User: The target is an NlpC/P60 domain-containing protein from Pseudomonadota, and the binder is an antibody Fv.

Target: MRSSILAIFLSLSCLATAPCQADQVAEDFHTVRQQLADEPSLLERTGESAEKAAERALAFIGIRYRRGGSSPETGFDCSGLVNHVFKSVGTVLPRTAREMSHRGETVHKDELQPGDLVFFNTMRRAFSHVGIYLGNQQFVHAPASGGKVRIDDLREKYWGKRYNGARRIDGI

Starting design: VH: QVQLQESGAGLVKPSETLSLTCGVAGGSISDYSWSWIRQPPGKGLEWIGEIHDDGITFYNPSLKSRVTISVDTSKSQFSLKLSSVTAADTAVYYCARLYYEYGFPTGLAYWGQGTLVTVSS VL: DIQMTQSPSILSASVGDRVTITCRASQSNVLDTAWYQQKPGKAPTLVIYDDKNLQSGVPSRFSGTESGTEFTLTISSLQPDDFATYYCQQSGIGSLTFGQGTKLEIK

Here is the predicted structure of the unmutated complex.
């Protein structure tokens, strides 16, 4: 079941209207849901809620970055996006990336699952940035001023060098 | 286009405080990170420090005890104070904005024209 | 603190030559590097950021490479406008350091 979910987050090409990561990732989610219907299992409640948070984060692709932002109307900063989507699935997280880095259980990079929080040392500062893992080495985040909520790849040199661990949020 | 301009006294007496201001035009000062760099005559570039968009500062360890960088958002300015100066602090001083990649700062893309500050009796 | 050792200090070359300037970081925890061109009496200008990306308006004859702690700037065919001083710069956590500079002179 979870391996099929990871396969669904494989990168896809967006079509003609613009390079739109939301359309490609939405198609990935439809495929995962069909595969899940074929494989009944005892689900982890925490993993199920975190997967829902990852799915909801995709709805905000294209929303502008705003420092201090916590809503789609005002825009999001990195932790504001994460805080917003996890609240929508019943989990209250701290407001800052650094505080979030102390919540939940530590996850090794090889064990990442959709919905895990991924942390980065951007701005030349430790634990200064957070995103939501989607599978297939991809994560969704609100990047910085002048940017919009988007999907990036952990295999890119920029993100790989700045990667600073992951957390799995329990208790949803 | 963002434009940066240094201003302040060009002559400072030894043991006093060097004080410079960088005026920022054509952009939001509170959305970016800002840096001070200096260059003694005939020598290379030395990073002094930076201030981030949330007010956090980082300083060159060799200068840290003497340096303060601050922002005045109402005037669209950021500033440098360097205390207890000596002749070794004579340099052209530059202000700069960090370049952004993936929406995060890297490199120094926008520089002021530079201002010479001489430390002399 | 990360030191950037830049070499050579002076490089003499002719128009049309291929030249390479090298920087070595003293530690492996460099996040990224940049390269700057400076002409006399002028502020530096950004040439390469994030190790190998050309700044807007920089000619394609400029290129950068990264391998471990070694970073290079290459100009594939020198033009008269390229004679200047070049500086490398590293970025790390709470850290920014310039190399000593390379003066590229006409032979």
């Amino acid at each position: 079941m979870r391996s099929s979910i990871l396969a669904i987050f494989l990168s896809l090409s967006c079509l003609a209207t613009a390079p739109c990561q939301a359309d490609q990732v939405a198609e990935d989610f439809h495929t995962v849901r069909q595969q899940l219907a074929d494989e009944p299992s005892l689900l982890e409640r925490t993993g199920e809620s975190a997967e829902k948070a990852a799915e909801r984060a995709l709805a905000f692709i294209g929303i502008r970055y705003r420092r201090g932002g916590s809503s789609p109307e005002t825009g999001f900063d990195c932790s504001g996006l994460v805080n917003h989507v996890f609240k929508s699935v019943g989990t209250v997280l701290p407001r800052t990336a650094r505080e979030m880095s102390h919540r939940g259980e530590t996850v090794h990079k090889d064990e990442l699952q959709p919905g895990d929080l991924v942390f980065f040392n951007t701005m030349r500062r430790a634990f200064s940035h957070v995103g939501i893992y989607l599978g297939n080495q991809q994560f969704v985040h609100a990047p910085a001023s002048g940017g919009k909520v988007r999907i990036d790849d952990l295999r890119e040199k920029y993100w790989g060098k700045r990667y600073n661990g992951a957390r799995r949020i329990d208790g949803i | 286009q963002v434009q940066l301009q240094e201003s302040g006294a060009g002559l400072v007496k030894p043991s006093e405080t060097l004080s410079l201001t960088c005026g920022v035009a054509g952009g939001s000062i509170s959305d970016y990170s800002w840096s001070w760099i200096r260059q003694p005559p005939g020598k290379g570039l030395e990073w002094i420090g930076e201030i981030h968009d949330d007010g956090i500062t980082f300083y060159n360890p060799s200068l840290k005890s003497r340096v303060t960088i601050s922002v005045d958002t109402s005037k669209s300015q950021f500033s440098l104070k360097l205390s207890s100066v000596t002749a070794a602090d004579t340099a052209v001083y530059y202000c700069a904005r960090l370049y952004y990649e993936y929406g995060f700062p890297t490199g120094l893309a926008y520089w002021g024209q530079g201002t010479l500050v001489t430390v002399s009796s | 603190d990360i030191q950037m050792t830049q070499s050579p200090s002076i490089l003499s070359a002719s128009v049309g030559d291929r030249v390479t300037i090298t920087c070595r970081a003293s530690q492996s925890n460099v996040l990224d590097t940049a390269w700057y061109q400076q002409k006399p009496g002028k502020a530096p200008t950004l040439v390469i950021y994030d190790d190998k990306n050309l700044q807007s308006g920089v000619p394609s004859r400029f290129s950068g490479t990264e391998s471990g702690t070694e970073f290079t700037l290459t100009i594939s065919s020198l033009q008269p406008d390229d004679f200047a001083t070049y500086y490398c710069q590293q970025s790390g956590i709470g850290s920014l350091t310039f190399g000593q500079g390379t003066k590229l002179e006409i032979k």

How does this design sit on the target?

Reply: All structures and binding outcomes here are computed predictions, not measurements. Numbering runs sequentially along each chain.

Acidic side chains meet a basic target surface. Heavy-chain Glu50, Asp53 and Asp54 form salt bridges with the target's loop residues Arg124, Arg67 and Arg125, respectively, while light-chain acids pair with the target's helical Lys157 and Arg162. Heavy-chain Phe104 nestles among target residues including His129, Tyr158 and Trp159.

User: Take that as the baseline, updated whenever a step improves on it. Claim: heavy-chain Ser33Arg with Tyr102Trp makes a better binder. Agree or disagree?

Reply: Disagree; it is predicted to bind worse. In the baseline, heavy-chain Ser33 has no stable target contact, while heavy-chain Tyr102 lies against target Tyr158 and makes a backbone hydrogen bond to target Arg150. The variant cannot be placed reliably, so contacts offer no explanation, and neither replacement can be singled out.

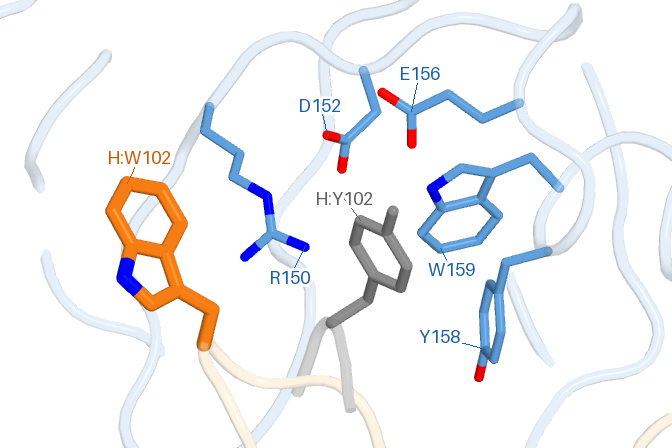
Heavy-chain Tyr102Trp is overlaid on the baseline pose, with the old side chain gray, the new one orange, and target Arg150, Asp152, Glu156, Tyr158 and Trp159 blue. The close-ups each come from a single predicted structure, whose polar contacts are dashed; the text follows the consensus of the predictions, so the two can differ.

User: Does light-chain Lys52Asp with Gly94Glu bring about stronger binding?

Reply: Yes, stronger binding is predicted, and both enter the baseline. In CDR-L2, Lys52 has no lasting contact, whereas Asp52 forms a salt bridge with target Lys157. In CDR-L3, Glu94 keeps glycine's backbone hydrogen bond with target Arg124. A more negative binder plausibly suits this basic surface, though the credit cannot be divided.

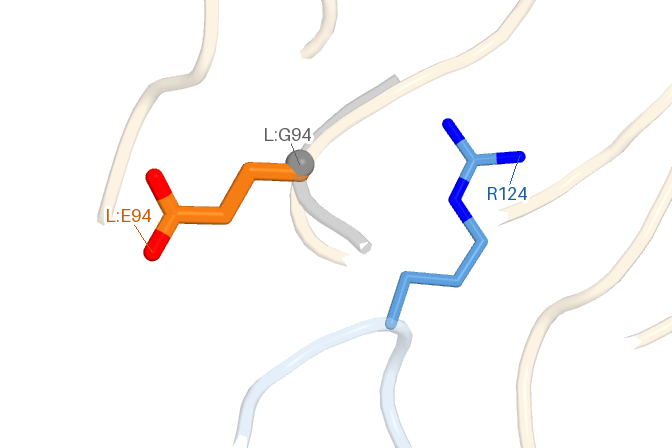
Light-chain Gly94Glu is shown beside target Arg124.

User: Gain, loss or no change from light-chain Ile93Gln?

Reply: Essentially no predicted change, so the baseline stays. Isoleucine in CDR-L3 rests against target Asn121, Arg125 and Ala126, while glutamine finds no steady partner. New contacts elsewhere, including a salt bridge from light-chain Asp50 to target Arg162, may compensate.

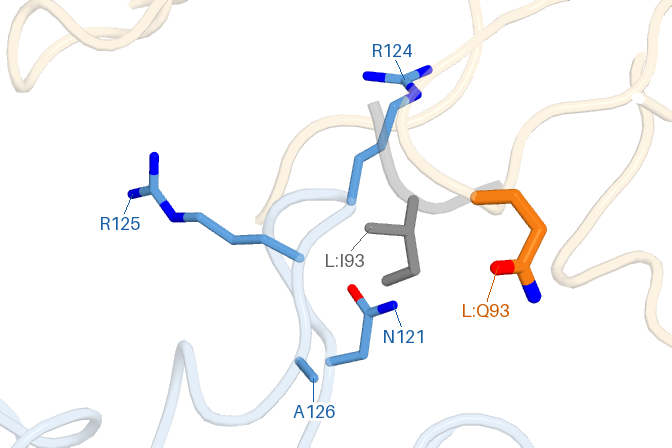
Light-chain Ile93Gln is shown with target Asn121, Arg124, Arg125 and Ala126.

User: Judge light-chain Asp32Ile: does binding drop?

Reply: Yes, predicted binding drops. This CDR-L1 position trades its salt bridge with target Arg162 for simple packing. Light-chain Asp50 picks up a bridge to that arginine, but apparently cannot make up for the missing charge.

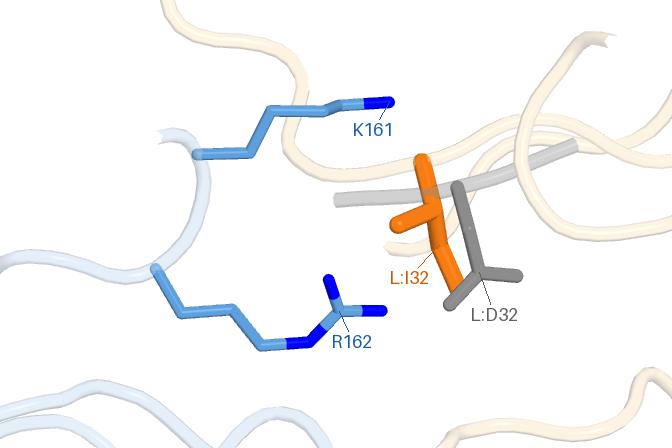
Light-chain Asp32Ile appears with target Lys161 and Arg162.

User: With heavy-chain Glu101Gly and light-chain Asp32Leu, does the binder become less sticky?

Reply: Yes, it is modelled as less sticky. In CDR-H3, Glu101 packs against target Tyr158 and makes a backbone hydrogen bond to it, whereas glycine only grazes it. Light-chain Leu32 leans on target Lys161, giving up aspartate's bridge to target Arg162. That echoes the previous step, though either replacement could contribute.

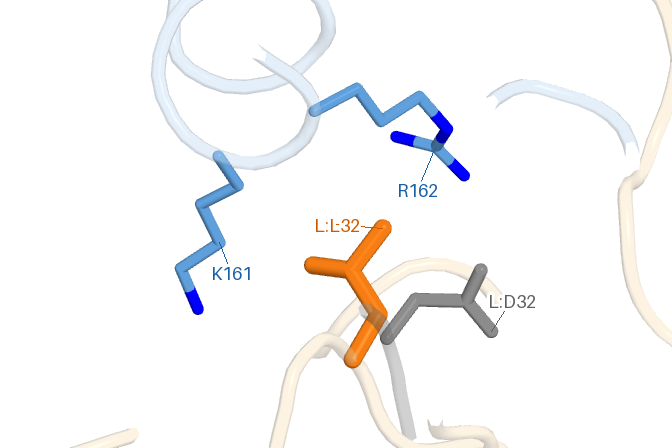
Light-chain Asp32Leu appears with target Lys161 and Arg162.

User: Claim: heavy-chain Tyr102Lys binds better than the baseline. Agree or disagree?

Reply: Disagree; the prediction is about equal, and tyrosine stays. This CDR-H3 tyrosine hydrogen-bonds to target Glu156 and packs against it and target Tyr158. Lysine forms a salt bridge with that glutamate and lies along target Tyr158 and Trp159. Its long carbon chain and polar tip seem to do a comparable job.

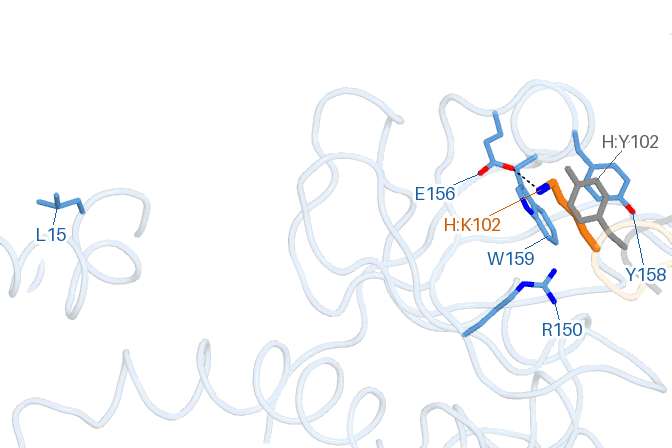
Heavy-chain Tyr102Lys is shown with target Arg150, Glu156, Tyr158 and Trp159.

User: Does heavy-chain Phe58Leu strengthen binding?

Reply: Yes, computed binding strengthens, and leucine joins the baseline. Phenylalanine in CDR-H2 contacts target Arg125, while leucine reaches target Arg124 as well. Heavy-chain His52 also gains packing against target Met123, suggesting that the smaller side chain lets this target loop settle more snugly.

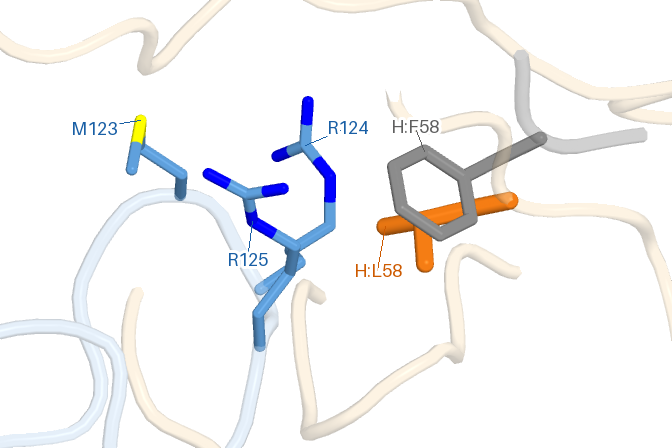
Heavy-chain Phe58Leu is shown with target Met123, Arg124 and Arg125.

User: Gain, loss or no change from heavy-chain Glu50Trp?

Reply: A large predicted loss. Glutamate in CDR-H2 forms a salt bridge with target Arg124. Tryptophan removes the charge and adds bulk, a likely cause, although the variant has no dependable pose to confirm it.

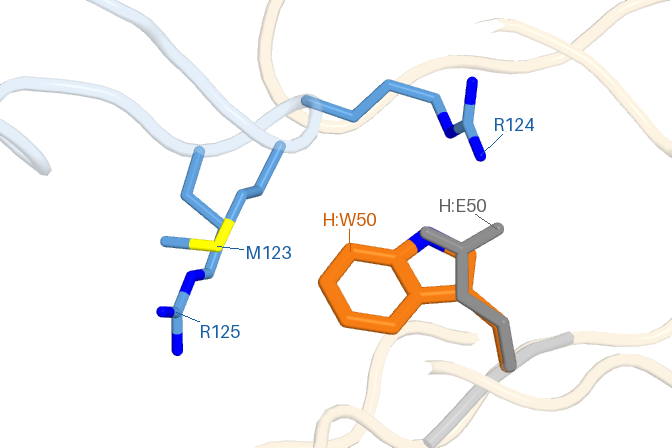
Heavy-chain Glu50Trp is overlaid on the baseline pose with target Met123, Arg124 and Arg125.

User: Judge light-chain Asp52Asn: does binding drop?

Reply: No, predicted binding holds about steady, and aspartate stays. The salt bridge with target Lys157 becomes a hydrogen bond. A neutral polar partner seems sufficient, so any earlier benefit at this position may owe more to replacing lysine than to adding an acid.

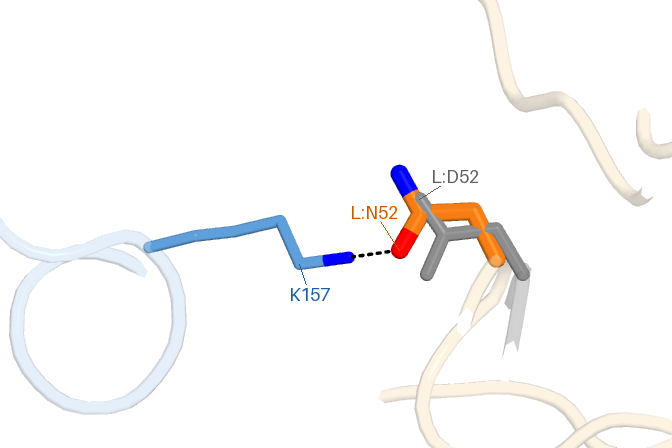
Light-chain Asp52Asn appears beside target Lys157.

User: Does heavy-chain His52Gln make the binder less sticky?

Reply: Yes, less sticky in the prediction. Both residues at this CDR-H2 position pack against target Met123 and Arg125 and hydrogen-bond to the methionine's backbone. Glutamine even adds a hydrogen bond to that arginine, so local contacts don't explain the result. The cost may lie in contacts lost by heavy-chain Tyr102, Phe104 and Thr106.

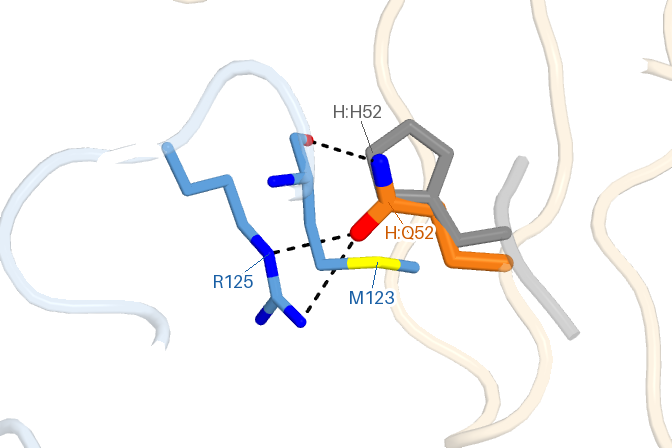
Heavy-chain His52Gln is shown with target Met123 and Arg125.

User: Claim: heavy-chain Glu101Tyr makes a better binder. Agree or disagree?

Reply: Agree; it is predicted to bind far better and becomes the baseline. Going into this step, the CDR-H3 glutamate only brushes target Tyr158. Tyrosine packs against it, and light-chain Leu31 gains contact with target Asn121. An aromatic ring probably offers the target's tyrosine a broader surface than glutamate or glycine can.

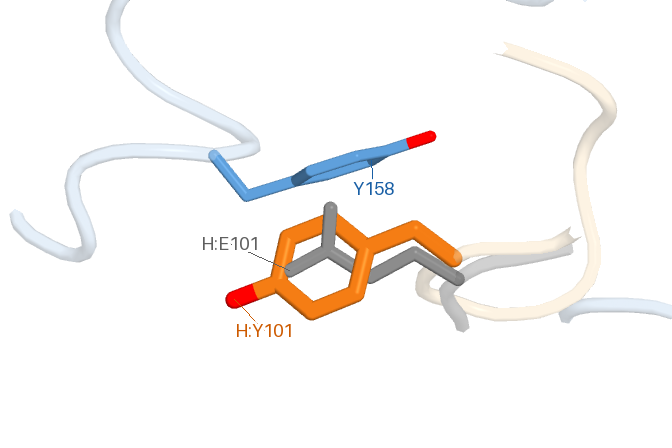
Heavy-chain Glu101Tyr appears beside target Tyr158.

User: Does heavy-chain Leu98Ile with Phe104Glu bring stronger binding?

Reply: No, predicted binding weakens. Within CDR-H3, position 98 hardly reaches target Arg124 either way. Heavy-chain Phe104, however, sits among target Thr122, Met123, His129, Ala144, Tyr158 and Trp159, and glutamate holds none of those contacts. Losing the ring is the likelier cause, though this step does not isolate it.

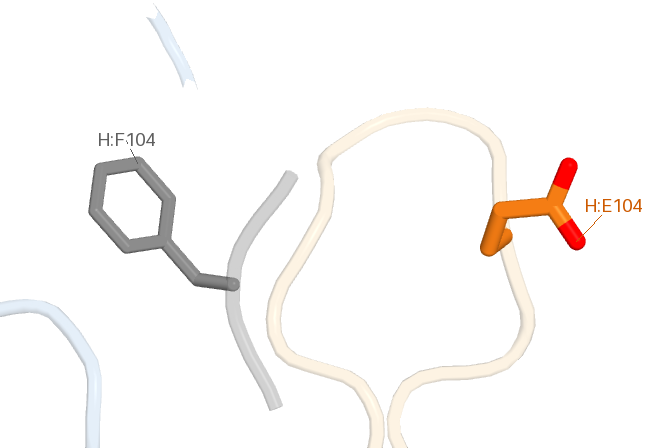
Heavy-chain Phe104Glu is shown with the old binder overlaid on the new pose and no target residue near enough to draw.

User: Gain, loss or no change from heavy-chain Gly103Val?

Reply: A large computed loss. Glycine in CDR-H3 just skims target Ala144. Valine packs against target Pro143 and Ala144, but heavy-chain Tyr102 loses its hold on target Glu156 and Trp159, and heavy-chain Phe104 loses target Met123. The branched side chain may push its aromatic neighbours out of position.

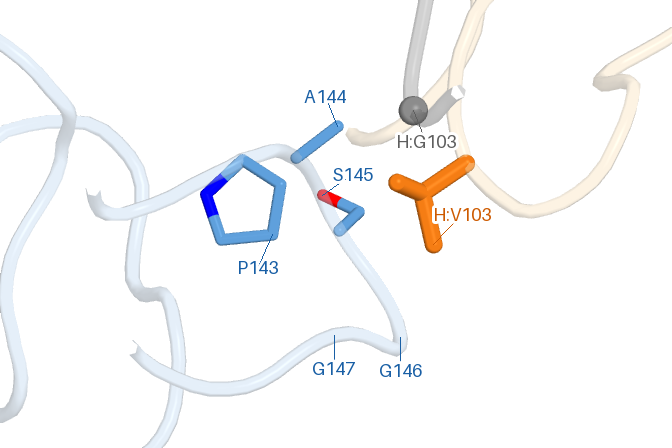
Heavy-chain Gly103Val is shown with target Pro143 through Gly147, the old binder overlaid on the new pose.

User: Judge heavy-chain Tyr102Ala: does binding drop?

Reply: Yes, it is expected to drop. Tyrosine's hydrogen bond to target Glu156 and packing against target Tyr158 and Trp159 give way to a backbone hydrogen bond to target Arg150. Since lysine is tolerated here, alanine probably lacks the necessary reach and polar tip.

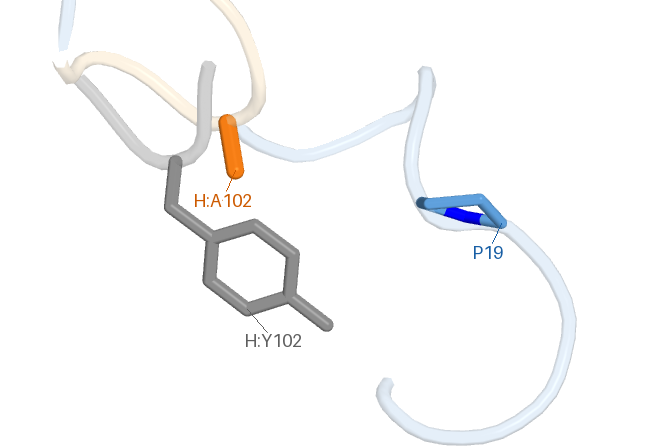
Heavy-chain Tyr102Ala is shown with target Pro19, the old binder overlaid on the new pose.

User: Which design ranks best overall?

Reply: The one carrying heavy-chain Phe58Leu and Glu101Tyr with light-chain Lys52Asp and Gly94Glu. It is predicted to bind far better than the start, with a confidently modelled interface.

Final design: VH: QVQLQESGAGLVKPSETLSLTCGVAGGSISDYSWSWIRQPPGKGLEWIGEIHDDGITLYNPSLKSRVTISVDTSKSQFSLKLSSVTAADTAVYYCARLYYYYGFPTGLAYWGQGTLVTVSS VL: DIQMTQSPSILSASVGDRVTITCRASQSNVLDTAWYQQKPGKAPTLVIYDDDNLQSGVPSRFSGTESGTEFTLTISSLQPDDFATYYCQQSGIESLTFGQGTKLEIK

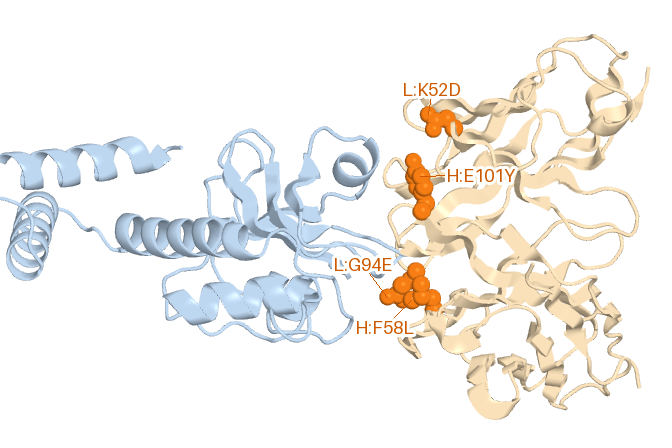
The whole final complex shows the target in pale blue, the binder in pale orange, and side chains that differ from the start as orange spheres.

User: What does this target want from a binder?

Reply: The predictions favor an aromatic CDR-H3 against target Tyr158 and Trp159. On the heavy chain, that means tyrosine at 101, a long, polar-tipped residue such as tyrosine or lysine at 102, glycine at 103 and phenylalanine at 104. Against the target's Met123 to Arg125 loop, they favor heavy-chain Glu50 for charge pairing, with His52 and Leu58 for packing.

Along the target's basic helix, they favor light-chain Asp32 opposite target Arg162, and aspartate or asparagine at light-chain 52 opposite target Lys157. Light-chain 93 accepts isoleucine or glutamine.

They argue against swapping the acids at heavy-chain 50 or light-chain 32 for hydrophobic residues. Elsewhere on the heavy chain, they disfavor glutamine at 52, trimming 102 to alanine, adding bulk at 103 and, probably, placing an acid at 104.